Engineer: The target is peptide methionine sulfoxide reductase MsrA from Peptoniphilaceae, and the site consists mostly of loops.

Target sequence: MANIVLAGGCFWGLEEYFQRTEGVLETQVGYANSNIDHPSYEEVCAGKSKAAEAVKIEYDERILPTQKLLNIFYSIIDPYSYFRQGMDIGRQYRTGIYYEPGDERKALFLKDKEDRQKQSTRKIWVEVEPLDNFWPAEEYHQRYLQKNPGGYCHIPLPDKVEK

Starting minibinder, 91 residues: MTPKEVVDALTVRGRLLKGNAGKDPHAMAELIRKRMNQLIDAATLDEAREILRIVRSRKRKAKTALDKRVYARLEQMFEVRKHTLEEELSQ

Modelled complex:
């Protein structure tokens, strides 16, 4: 079992995509790397908190190898977009991979990004940073698209039977 | 449209969204955000710089909490637009 925190724009769509991904066990949406404690959604939107909207993902590496998880992540975000994903513009919509201090996967995350950067003339804006903190978002936001089918989603979602 | 006309059009739409930068589930809000993004994305680098000057001036002079939020949001959006254009020119 492994955990990772990913930021890729609006956390509603990002969470739903990974909940449909084989090998993902649990998800929780929240605010990563806030400069204030216990940020609210409103504080993040107003810029008082500098956090990214993010999803904490627990996954089984034997079913979903970390490299495959990275391939999926880069395939569903725009890695060349600065502080914007789809219609969502702002610092909270930046892209990132956040790891716990001492995580041995740090080298993999950095090498993978470096390899992708070598294949592109455009700058990759996906940050690879330590996770300084993660604050769970309000319950209203958890599994939002399961509670509200047809709600806003910035990425195409696979059919739940598609594997 | 001139920079001032762009700011005026965005101000009206920003007020309809209550200065909200977050997600809104209503289809009308999504349409308004799409139209605002079209105006933002049409700006050249020089236009984005002038729009930022106007927006910052209006933010300083804003008399209501609503207008303060609207202009703070527009400032953020055009800071992102300006940065994106600057990166494109450096490539």
């Amino acid at each position: 079992m492994a955990n990772i925190v990913l930021a890729g724009g609006c956390f509603w769509g990002l969470e739903e995509y990974f909940q449909r991904t084989e090998g993902v066990l649990e998800t929780q949406v929240g605010y990563a790397n806030s400069n204030i404690d216990h940020p609210s959604y409103e504080e993040v939107c107003a810029g008082k908190s500098k956090a990214a909207e993010a999803v904490k993902i627990e996954y089984d590496e034997r079913i979903l190898p970390t490299q495959k998880l990275l391939n999926i992540f880069y395939s569903i975000i725009d890695p060349y977009s600065y502080f914007r994903q789809g219609m969502d513009i702002g610092r909270q919509y930046r892209t990132g991979i956040y790891y716990e201090p001492g995580d041995e996967r740090k080298a993999l995350f950095l090498k993978d990004k470096e390899d992708r950067q070598k294949q592109s003339t455009r700058k990759i804006w996906v940050e690879v940073e330590p996770l300084d903190n993660f604050w769970p978002a309000e319950e209203y936001h958890q599994r939002y698209l399961q509670k509200n089918p047809g709600g806003y989603c910035h990425i195409p979602l696979p059919d739940k039977v598609e594997k | 449209m001139t920079p001032k006309e762009v700011v005026d059009a965005l101000t009206v739409r920003g007020r309809l969204l209550k200065g909200n930068a977050g997600k809104d589930p209503h289809a009308m809000a999504e349409l308004i955000r799409k139209r605002m993004n079209q105006l933002i994305d049409a700006a050249t680098l020089d236009e984005a710089r002038e729009i930022l000057r106007i927006v910052r001036s209006r933010k300083r002079k804003a008399k209501t909490a609503l207008d303060k939020r609207v202009y703070a949001r527009l400032e953020q959006m055009f800071e992102v637009r300006k940065h994106t254009l600057e990166e494109e020119l450096s490539q």

Analyst: Every structure and binding outcome here is computed rather than measured.

Engineer: Is the binder worse after N37S and R69F than at the start?

Analyst: No, it is predicted to bind better and becomes the current lead. On helix 2, S37 trades a hydrogen bond to the target's M87 backbone for one to target R84. On helix 4, where R69 had no steady partner, F69 lies against target E42, C45 and A46, plausibly burying its ring. The pose shifts, taking binder K23 off target C10 and W12. Neither substitution earns sole credit.

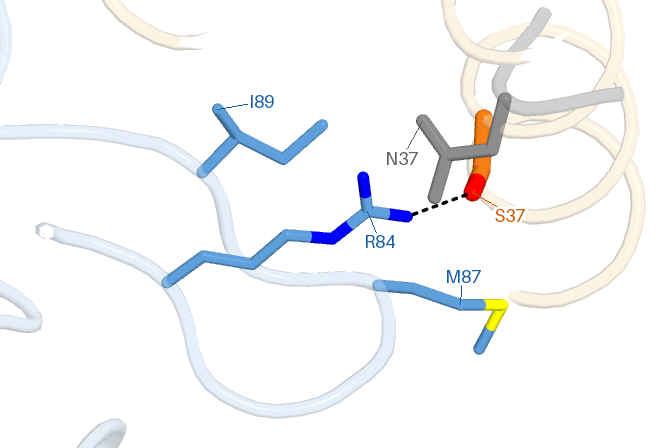
N37S beside target R84, M87 and I89, with the old side chain gray, the new orange and target residues blue. The close-ups each come from a single predicted structure, whose polar contacts are dashed; the text counts only contacts that most of the models share.

Engineer: Would E87D count as affinity-maturing?

Analyst: No, predicted affinity stays flat, and ties leave the current lead unchanged. The shorter helix 4 side chain only grazes target W125, suggesting glutamate's packing there adds little.

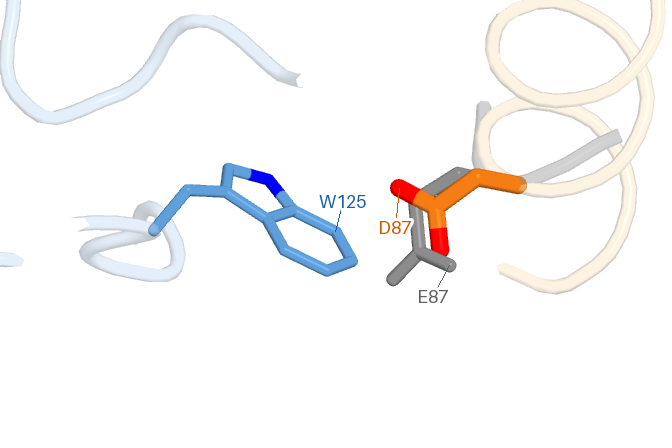
E87D beside target W125.

Engineer: I need something at least as good as the current lead. Does K34M clear that bar?

Analyst: Yes, it is predicted to match it. Both side chains reach from helix 2 to target M87, so the charge seems dispensable.

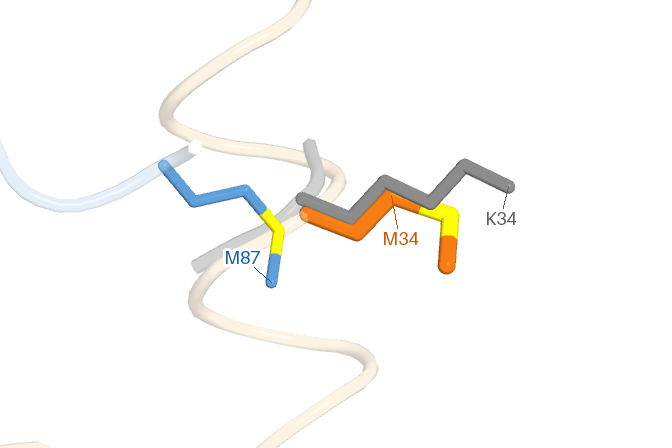
K34M beside target M87.

Engineer: Is R73V with H83E affinity-enhancing, affinity-reducing or neutral?

Analyst: Neutral, as modelled. On helix 4, V73 keeps contact with target C45 but loses arginine's hydrogen bond to the target's I89 backbone. E83 leaves target W125 and hydrogen-bonds to target Y82. Binder Q76 gains bonds to target R91 and Q92, which may compensate.

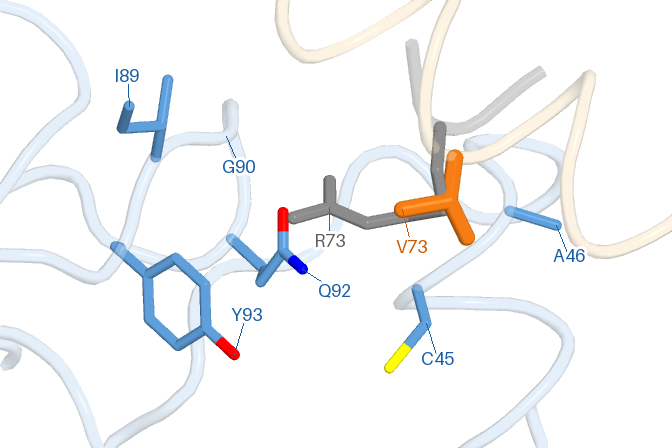
R73V beside target C45, I89 and Q92.

Engineer: Weaker or stronger with R33N and Q76F?

Analyst: Far weaker, by prediction. On helix 2, N33 loses arginine's packing against target Y152. On helix 4, F76 meets target F83, G90 and R91, but cannot make glutamine's hydrogen bonds to the target's C45 and A46 backbone. The pose shifts and other contacts go, perhaps to accommodate the ring.

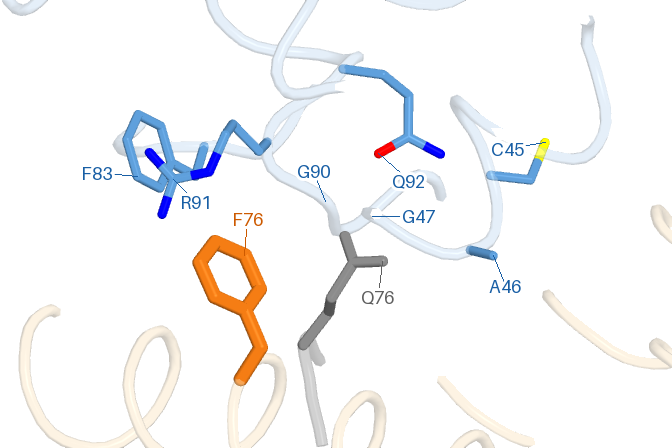
Q76F beside target C45, A46, F83, G90 and R91.

Engineer: Is F69Y with R73F an improvement or a regression?

Analyst: A large predicted regression. Y69 keeps target E42 and A46 but loses C45. F73 hardly reaches that cysteine and cannot bond to the target's I89 backbone. Binder K18 also loses its salt bridge to target E42. This step doesn't isolate the added hydroxyl's effect.

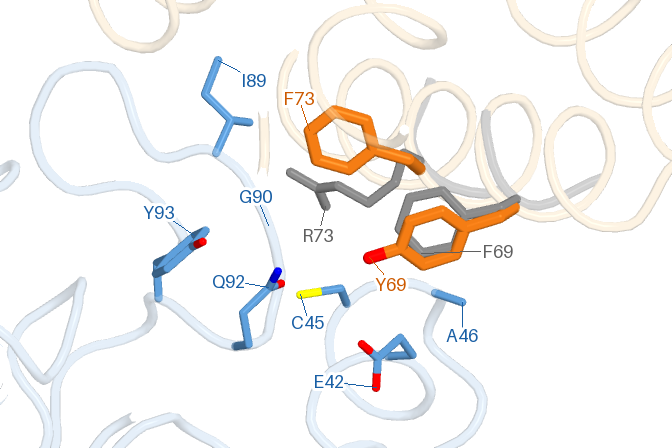
F69Y and R73F beside target E42, C45, A46 and I89.

Engineer: Is the binder worse after K18S and H26D?

Analyst: No, predicted binding is about the same. Helix 1 loses K18's salt bridge to target E42, and helix 2 loses H26's hydrogen bond to the target's G150 backbone. Neither replacement finds a steady partner, so both contacts look expendable.

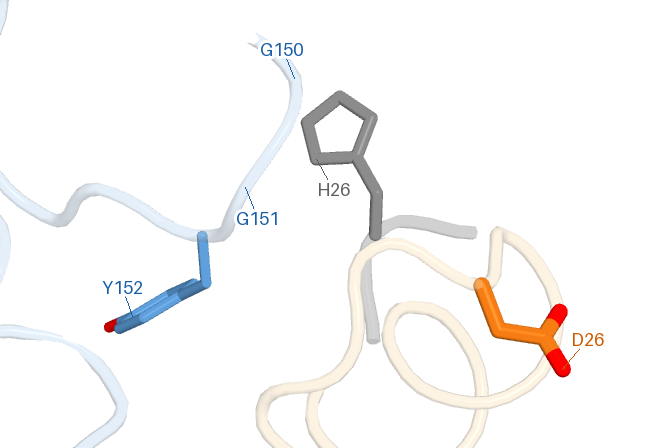
H26D beside target G150, G151 and Y152.

Engineer: Would K18I with I40R mature affinity?

Analyst: No, it sharply erodes predicted affinity. On helix 2, I40 rested against target I89. The binder now takes a different pose, with R40 at target E42 and I18 moved from that glutamate to target M87. Since losing K18 was tolerated before, placing a charge at a hydrophobic contact is the likelier cause.

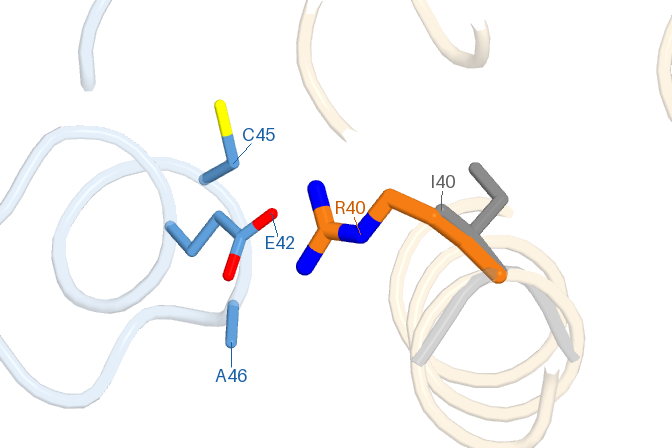
I40R beside target E42, C45 and A46, with the old binder laid onto the new pose.

Engineer: Does E30Y with E87Y at least match the current lead?

Analyst: Yes, it is predicted to surpass it, and both substitutions carry forward. On helix 2, Y30 settles against target M87, which glutamate only brushed. Y87 keeps target W125 and adds target K123, while binder R33 gains contact with target M87. Broad rings plausibly cover these surfaces better than carboxylates, though their separate shares are unknown.

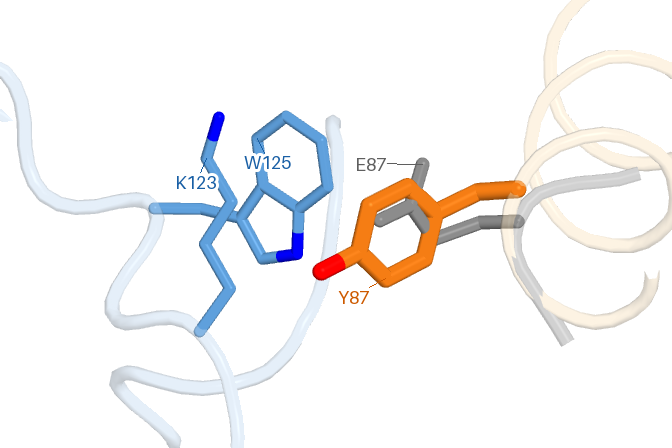
E87Y beside target K123 and W125.

Engineer: How would you classify S37W with R73L?

Analyst: Strongly affinity-reducing, as computed. W37 touches target M87, as serine did, so its bulk adds no partner. L73 loses the bond to the target's I89 backbone and most contact with target C45. Binder R33 swaps target M87 for a salt bridge to target D88, evidently too little to compensate.

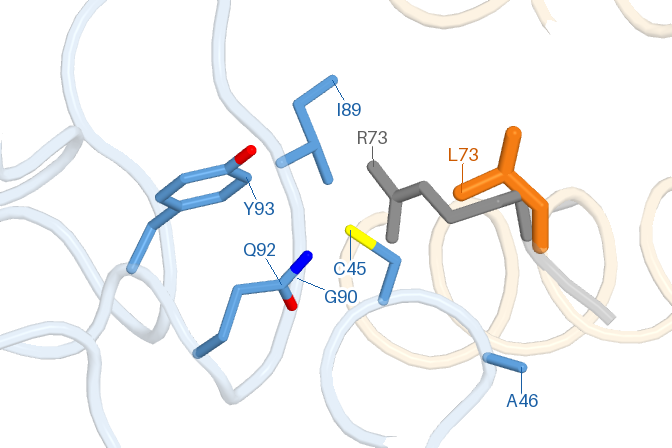
R73L beside target C45 and I89.

Engineer: Weaker or stronger with K23N and Y30F?

Analyst: Neither, by prediction. Binder loop position 23 has no steady contact either way. F30 keeps target M87 and adds target Y152, suggesting the tyrosine hydroxyl is unnecessary.

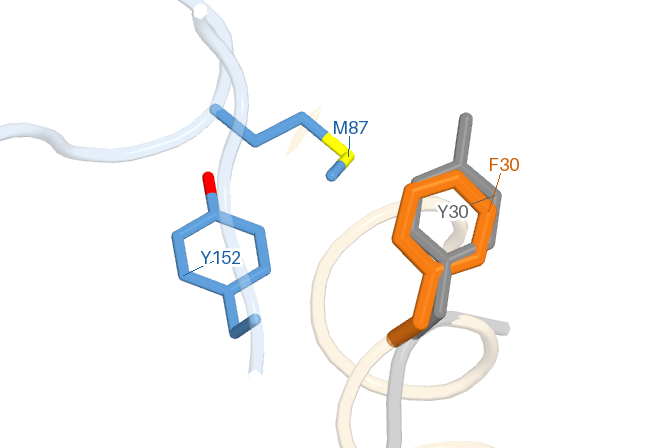
Y30F beside target M87 and Y152.

Engineer: Is D41E with Q76H an improvement or a regression?

Analyst: A predicted regression. On helix 2, E41 preserves the salt bridge to target R84. H76 bonds to the target backbone at C45 and R91 instead of C45 and A46, and adds packing. However, binder A72 leaves target A46, binder R73 loses its bond to target I89, and binder Y87 leaves target K123. The larger side chains may disturb the surrounding fit.

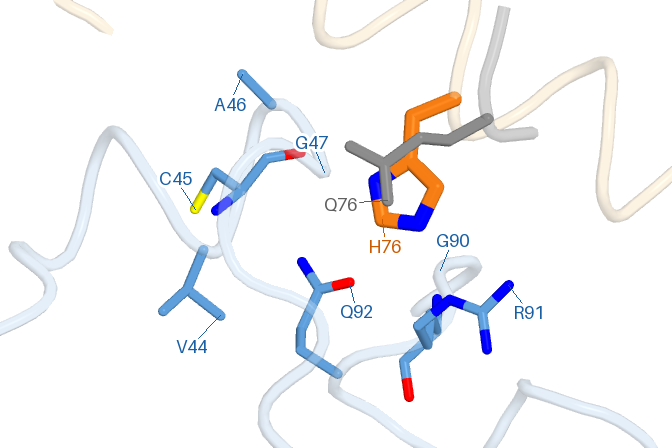
Q76H beside target C45, A46, G47, G90 and R91.

Engineer: Is the binder worse after S37F and R73I?

Analyst: Yes, it is predicted to bind worse. F37 keeps target M87 and leans on target R84. I73 retains target C45 but not the backbone bond to target I89, and binder R33 again switches to target D88. Valine was tolerated at binder position 73, so bulk at 37 may contribute.

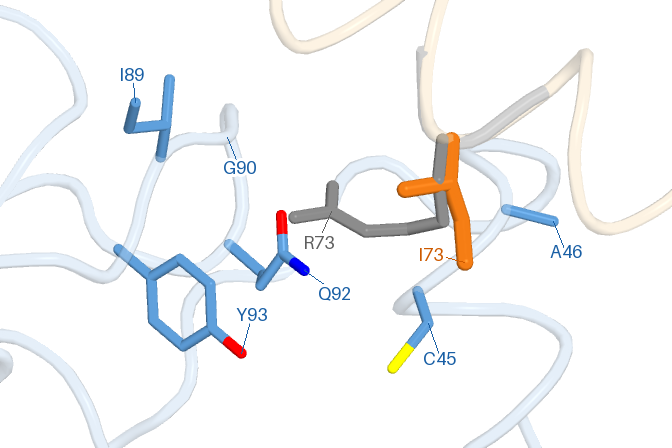
R73I beside target C45 and I89.

Engineer: Would Y30I with K34M be affinity-maturing?

Analyst: No, computed affinity stays level. I30 only skims target M87 and Y152, while M34 keeps lysine's contact with that methionine. The ring at binder position 30 seems optional, at least alongside M34.

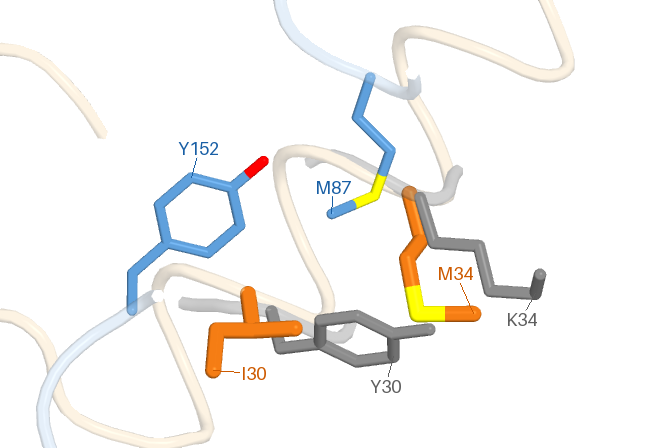
Y30I and K34M beside target M87 and Y152.

Engineer: Does K18N with D41L clear the current lead's bar?

Analyst: No, it is predicted to fall short. Salt bridges to target E42 and R84 both go. N18 has no steady partner, while L41 rests against target R84 and I89. Given the tolerance for K18S, losing aspartate's charge is the more plausible cost.

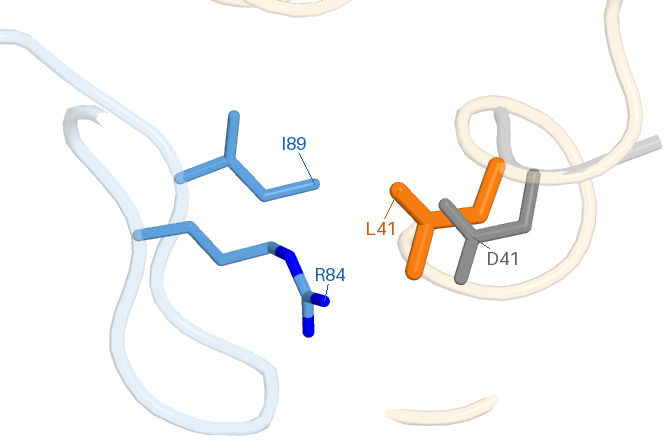
D41L beside target R84 and I89.

Engineer: Is D24M affinity-enhancing, affinity-reducing or neutral?

Analyst: Affinity-enhancing in the predictions, so it joins the current lead. Neither residue at this binder loop position steadily touches the target, and the contacts don't explain the gain.

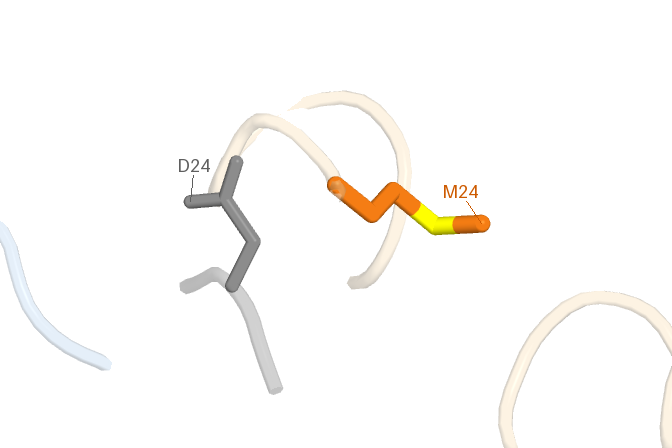
D24M, with the old binder laid onto the new pose and no target residue close enough to draw.

Engineer: Weaker or stronger with R73F alone?

Analyst: Weaker, as modelled. The ring only grazes target C45 and Q92, whereas arginine lay against that cysteine and bonded to the target's I89 backbone. Binder V80 gains contact with target G90 without offsetting the loss. A flexible hydrogen-bond donor appears to fit here better than a rigid ring.

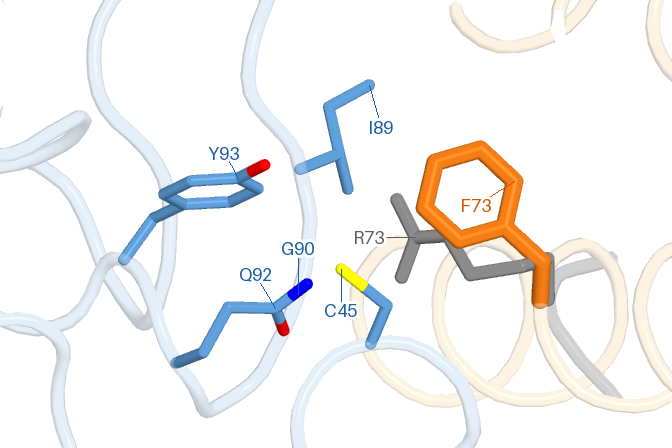
R73F beside target C45, I89 and Q92.

Engineer: Is H83N an improvement or a regression?

Analyst: Neither; predicted binding is on par. N83 keeps target Y82 but gives up target W125, as E83 did, suggesting this position needn't reach the tryptophan.

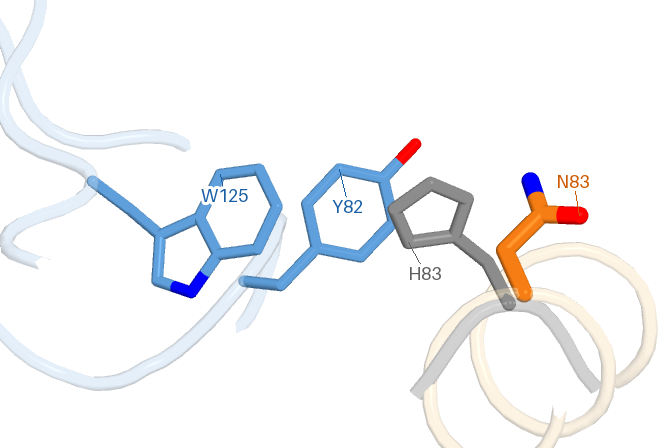
H83N beside target Y82 and W125.

Engineer: Which design is best overall?

Analyst: The one carrying N37S, R69F, E30Y, E87Y and D24M. It is predicted to bind far better than the start, with a confidently modelled interface.

Its sequence: MTPKEVVDALTVRGRLLKGNAGKMPHAMAYLIRKRMSQLIDAATLDEAREILRIVRSRKRKAKTALDKFVYARLEQMFEVRKHTLEYELSQ

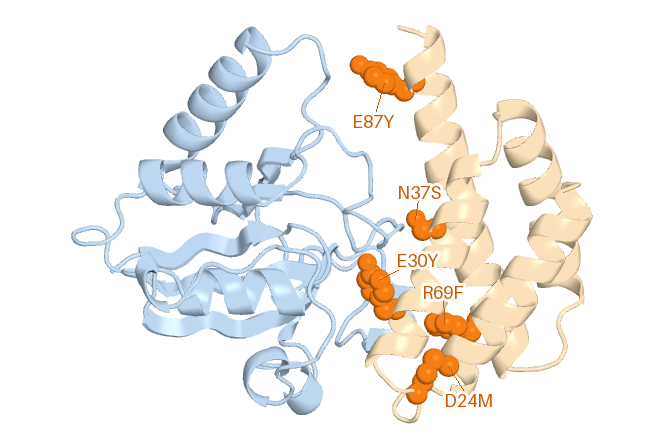
The final complex, with the target pale blue, the binder pale orange and side chains that differ from the start as orange spheres.

Engineer: What does this target want from a binder?

Analyst: The predictions favor an interface carried by helices 2 and 4. On helix 2, they favor small, polar S37 and acidic D41 at target R84, with hydrophobic I40 at target I89. On helix 4, they favor aromatic F69 over target C45 and A46, aromatic Y87 at target K123 and W125, and R73 and Q76 bonding to the target backbone. Binder M77 and V80 also cover target I89, though neither is varied. Methionine is preferred at binder position 24, for unclear reasons.

Binder positions 18, 23, 26, 30, 34 and 83 tolerate some change. The predictions argue against phenylalanine at 73 and, less certainly because the substitutions come in pairs, against rings at 37 or 76, arginine at 40 and losing the acid at 41.